The target, a nucleotidyltransferase family protein from Azonexaceae: MKAPSERVAYGLPLSDLKRILAVLAQEPAIRRVILFGSRAKWNFRNGSDIDLCLEAPALDPGKVSRLASDLDDLLLPWKIDLILRHEIQHPGLVDHIQRVGIPLVIGMAAAQ

The starting design, a 65-residue minibinder: SNAGQFSYLEGLSMDELFAIEDDLFNQAVAAIRAGKSEREIRRLRELHYDMRDFRRIVAARRAAQ

The binder's second and third helices lie against two target loops, R45 to D49 and L75 to K79, and the nearby helical residues D72 and D73. All structures and binding effects here are computed, not measured. Each trial alters the binder, starting from the best design so far, and is judged against that design.

In helix 2, F25 rests on the target's N46, G47, P77 and W78, and I32 on its L76 and P77. Do F25W and I32A leave predicted binding increased, decreased or unchanged? Greatly decreased. No reliable complex emerges. Tryptophan may crowd the loops, while alanine probably gives up nonpolar contact.

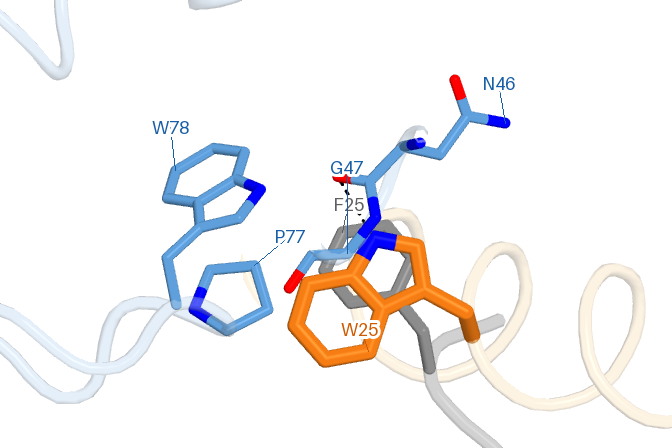
F25W beside target N46, G47, P77 and W78, with the old side chain gray, the new one orange and target residues blue. Throughout, dashed lines are the polar contacts of just the one model drawn; the text follows the consensus of the predictions, so the two can differ.

In helix 3, H48 lies against the target's G47, and R56 has no steady partner. Do H48F and R56K make a stronger binder, a weaker one or no change? A stronger one, as predicted. F48 still covers that glycine, and K56 forms a salt bridge with the target's D49. Either the less polar ring or the new charge pair could help. Both are carried forward.

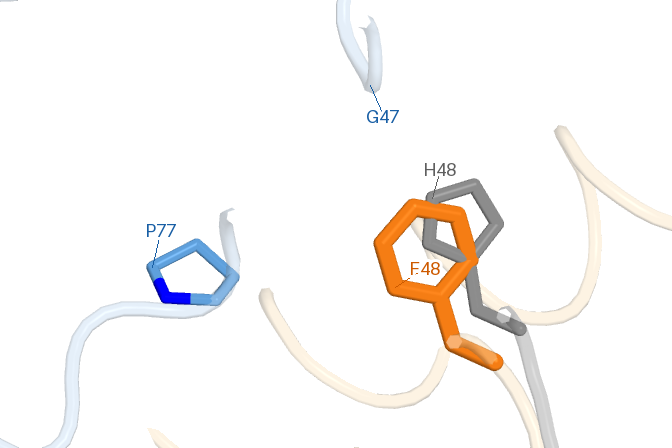
H48F beside target G47 and P77.

Is there any binding benefit from D22N and F25Y, which replace helix 2's salt bridge to the target's R45 and its ring on both target loops? None: they are a large predicted liability. Y25 keeps the packing and adds hydrogen bonds to the target's N46 backbone and W78, but N22 only grazes its N46. The lost charge pair may outweigh those additions.

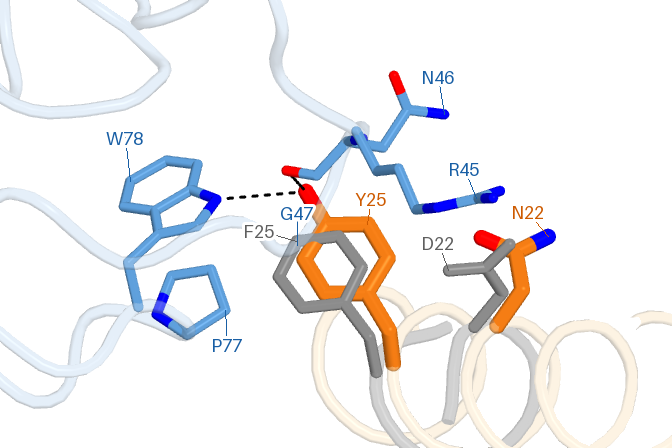
D22N and F25Y near target R45, N46, G47, P77 and W78.

In helix 3, E38 touches the target's L75. The binder's R45 pairs with the target's D72, hydrogen-bonds to its D72 and L76 backbone, and leans on its P77. Are E38R and R45Y worth making? Probably not; binding is predicted to fall steeply. The binder has no dependable placement, perhaps because tyrosine cannot reproduce arginine's charge and multiple hydrogen bonds.

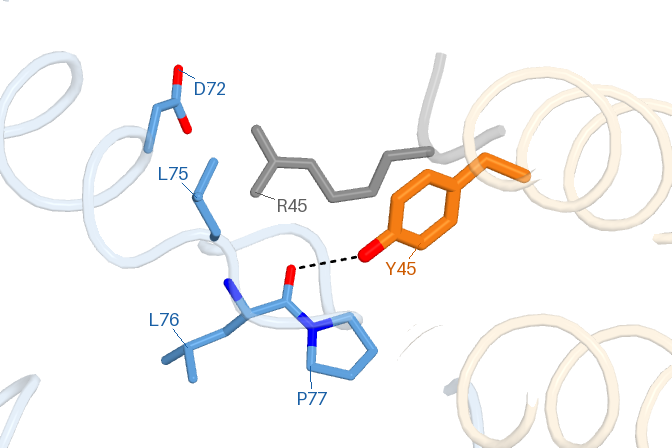
R45Y near target D72, L75, L76 and P77.

R45F replaces the same arginine, and F48S removes the ring over the target's G47. Does predicted binding rise, fall or hold? It falls sharply. The modelled arrangement is uncertain. Phenylalanine offers no side-chain hydrogen bonds, and serine would cover little of the loop.

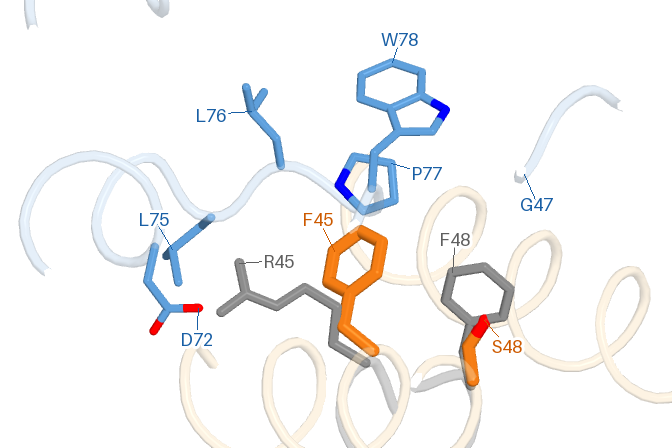
R45F and F48S, overlaid on the earlier pose, near target G47, D72 and L75 to W78.

F18, in helix 2, sits against the target's R45, while the binder's own R45 grips the target's D72. Stronger, weaker or no change with F18E and R45G? Much weaker, by prediction. No convincing complex forms. Glycine removes the gripping side chain and may loosen the helix.

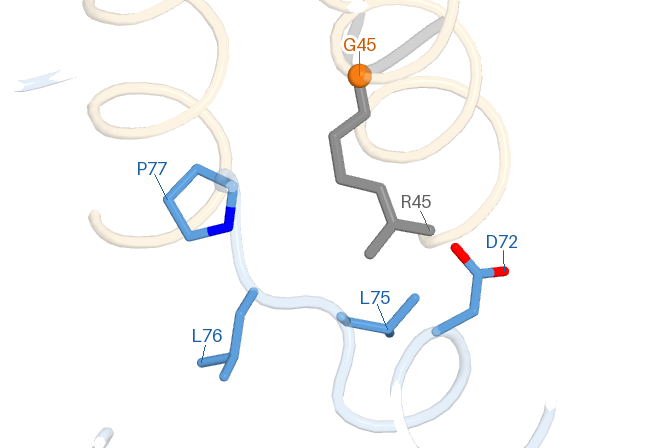
R45G, overlaid on the earlier pose, near target D72 and L75 to P77.

V29, in helix 2, touches the target's P77. In helix 3, Y49 contacts the target's W78 and K79, with a hydrogen bond to the former's backbone, and R52 pairs with its D49 but lies near its positive K79. Any benefit from V29W, Y49F and R52D? Yes, a predicted benefit. W29 spreads across the target's P13, P77 and W78, and F49 keeps its packing without the hydrogen bond. The binder's D52 and D53 both pair with the target's K79, although D52 is close to its negative D49. Broader packing and the new pairs may each contribute. All three substitutions stay.

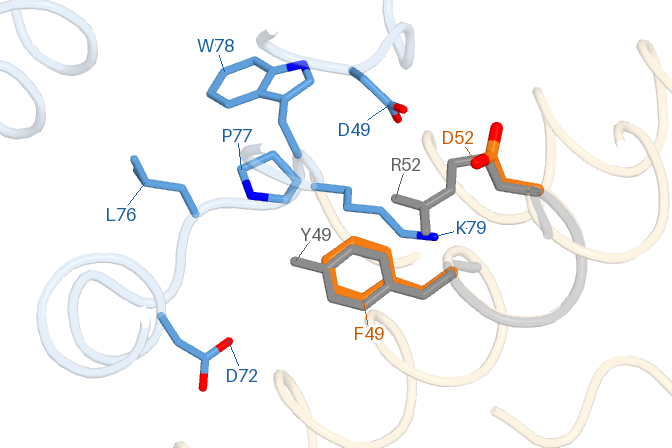
Y49F and R52D near target D49, P77, W78 and K79.

F18 and D22 both engage the target's R45, and I32 meets its L76 and P77. Is it worth trying F18L, D22N and I32L? Probably not; a large loss of binding is expected. L18 keeps its partner, L32 shifts to the target's L75 and L76, and N22 has no steady contact. Two poor results with D22N suggest that its charge matters, though neither isolates it.

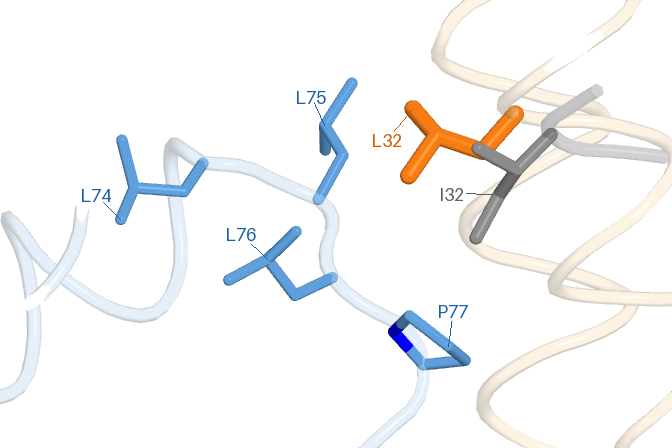
I32L near target L74 to P77.

R42, in helix 3, pairs with the target's D72 and D73 and touches its L75. What do F18R, R42K and R45M do to predicted binding, given that they also replace the ring on the target's R45 and the other arginine on its D72? They decrease it greatly. The placement becomes unreliable. Methionine cannot form a salt bridge, and R18 might repel the target's arginine.

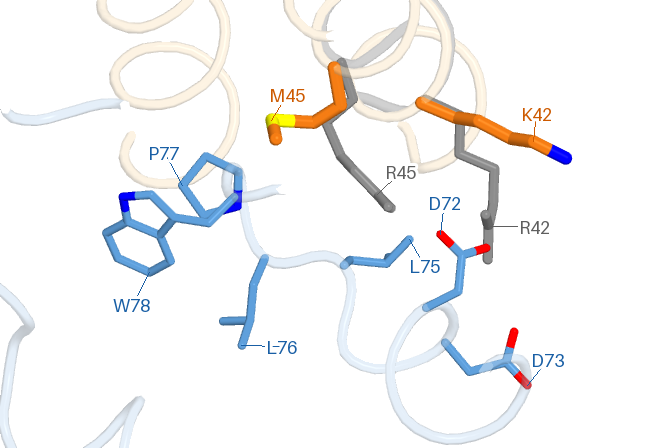
R42K and R45M, overlaid on the earlier pose, near target D72, D73 and L75 to W78.

E38, R42 and R45 of the binder all touch the target's L75, and both arginines reach its D72. Where do E38H, R42M and R45F belong: stronger, weaker or no change? The prediction is far weaker. No trustworthy complex results, plausibly because the target's aspartates lose both positive partners.

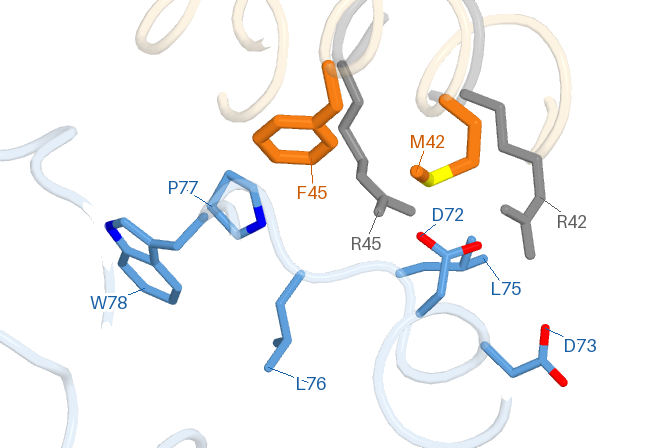
R42M and R45F, overlaid on the earlier pose, near target D72, D73 and L75 to W78.

I32 packs against the target's L76 and P77, and K56 pairs with its D49. Does binding gain from I32W and K56N? No, it is predicted to suffer badly. W32 reaches the target's R19, L75 and L76 but leaves its P77. N56 finds no steady partner, and the binder's D52 loses its bridge to the target's K79. Poor fit or lost charge pairs could be responsible.

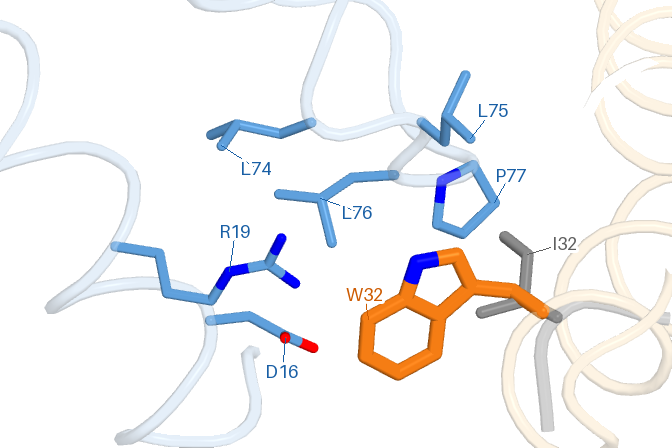
I32W near target D16, R19 and L74 to P77.

E38 touches the target's L75, as does R42, which also bridges its D72 and D73. Are E38R and R42Q worthwhile? Not for binding; little change is expected, and neither is kept. R38 retains the leucine contact, while Q42 only brushes the target's D72 and L75. The salt bridges from position 42 seem dispensable here, unless the new positive charge at 38 compensates.

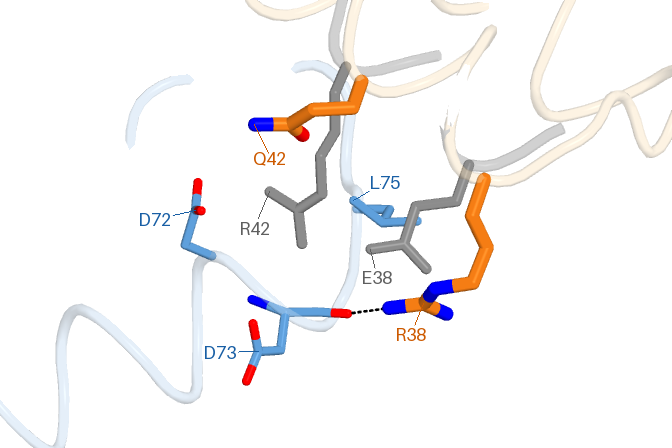
E38R and R42Q near target D72, D73 and L75.

With F25 spanning both target loops and R42 on the target's D72 and D73, is predicted binding increased, decreased or unchanged by F25M and R42K? Greatly decreased. The model settles on no clear complex. Since glutamine was tolerated at 42, suspicion falls mainly on trading a flat ring for flexible methionine.

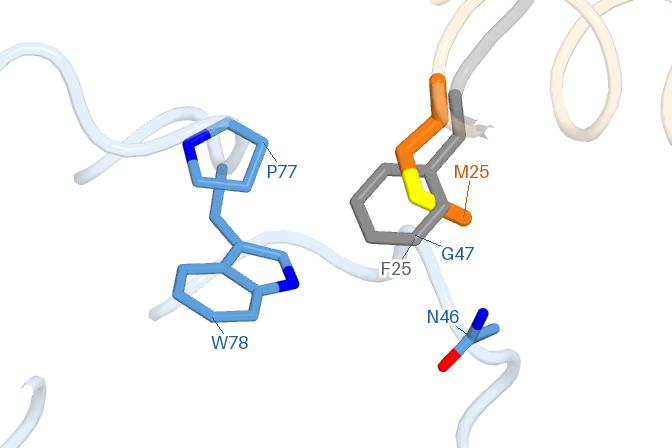
F25M beside target N46, G47, P77 and W78.

F18 lies on the target's R45, F48 covers its G47, and D52 pairs with its K79. Do F18W, F48I and D52E give a stronger binder, a weaker one or neither? A much weaker one is predicted. W18 keeps its contact, but I48 leaves the glycine and merely skims the target's P77. E52 loses the salt bridge yet stays near the target's D49, probably leaving repulsion uncompensated.

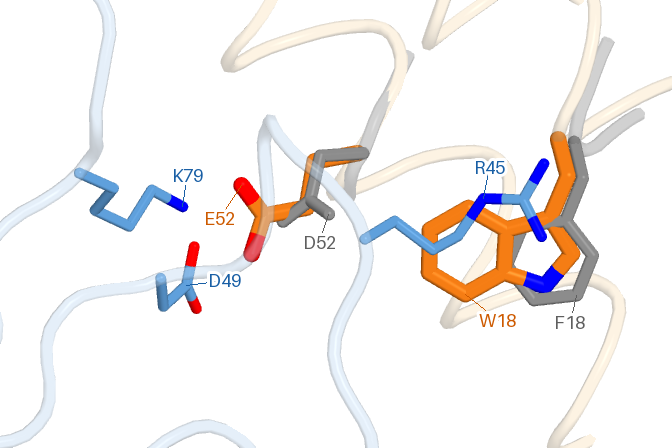
F18W and D52E near target R45, D49 and K79.

Y8, in helix 1, has no steady target contact, and D52 sits between the target's attractive K79 and repulsive D49. Any benefit from Y8D and D52Q? Yes, a gain is predicted. D8 also lacks a steady contact, while Q52 hydrogen-bonds to the target's G47 backbone and D49. A neutral amide plausibly suits this spot between opposite charges, though D8 could help indirectly. Both are carried forward.

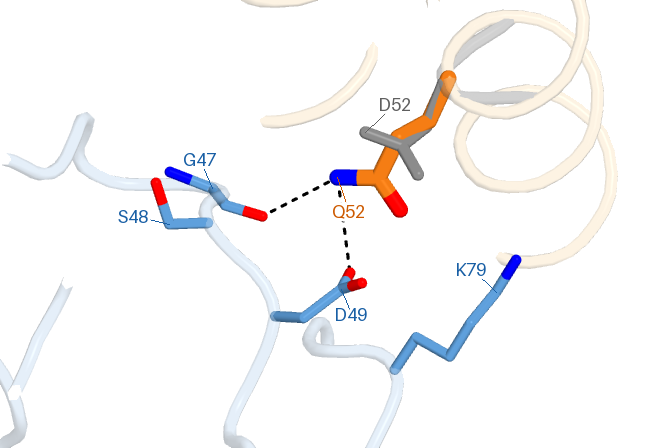
D52Q near target G47, S48, D49 and K79.

What about F18N and F48Y, at the rings on the target's R45 and G47: are they worth it? Probably not; binding is predicted to fall. N18 hydrogen-bonds to that arginine and Y48 to the glycine's backbone, and both keep their packing. The binder's E21 also pairs with the target's R45, though its R55 comes near the same positive charge. The contacts do not clearly explain the decline.

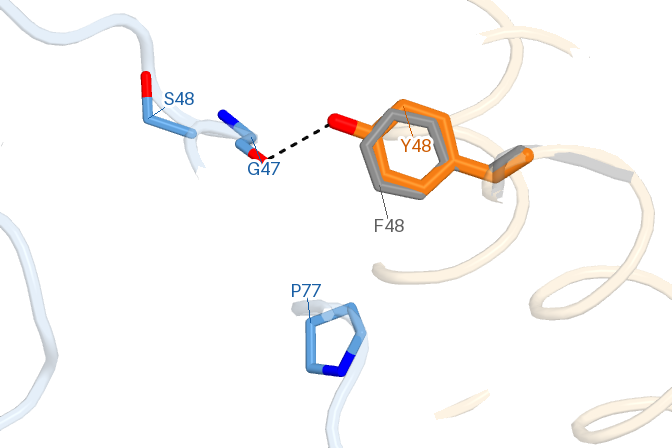
F48Y near target G47, S48 and P77.

R42 pairs with the target's D72 and D73, and the binder's R45 holds the target's D72 and L76 backbone. Do R42Q and R45Y raise, lower or preserve predicted binding? They lower it greatly. No credible placement remains. R42Q was tolerated earlier, alongside E38R, so losing the arginine at 45 is the likelier cause.

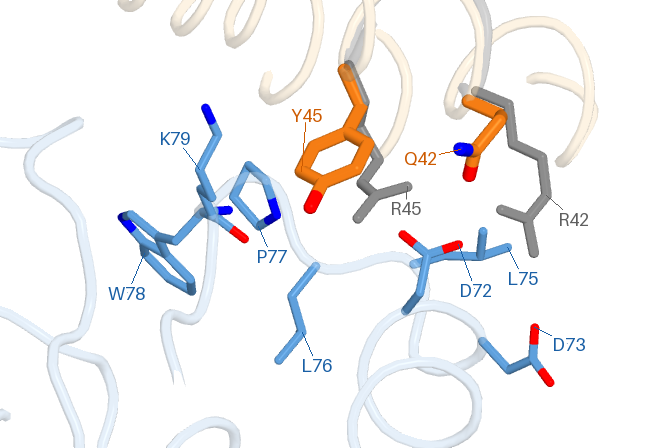
R42Q and R45Y, overlaid on the earlier pose, near target D72, D73 and L75 to K79.

The best design overall carries Y8D, V29W, H48F, Y49F, R52Q and R56K, and is predicted to bind far better than the start, with a confidently modelled interface: SNAGQFSDLEGLSMDELFAIEDDLFNQAWAAIRAGKSEREIRRLRELFFDMQDFRKIVAARRAAQ

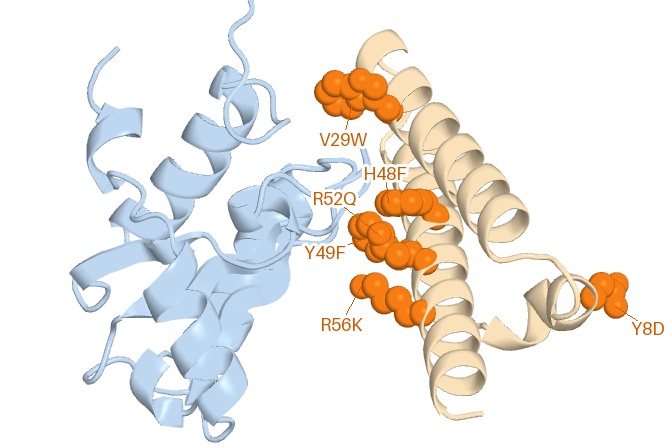
The final complex, with the target pale blue, the binder pale orange and side chains that differ from the start as orange spheres.

Because the substitutions came in groups, the preferences at single positions are inferences. The predictions favor arginine at binder position 45, holding the target's D72 and L76 backbone; every variant without it loses a reliable complex. They favor nonpolar cover over the target's loops: phenylalanine at 25, 48 and 49, tryptophan at 29 and isoleucine at 32. Around that core, they favor F18 and D22 against the target's R45, D53 against its K79, and K56 and neutral Q52 against its D49. Positions 38 and 42 appear more forgiving. They argue against neutralizing D22, resizing the side chains at 25 or 32, or dropping the ring at 48, and extra hydrogen bonds alone do not ensure better predicted binding.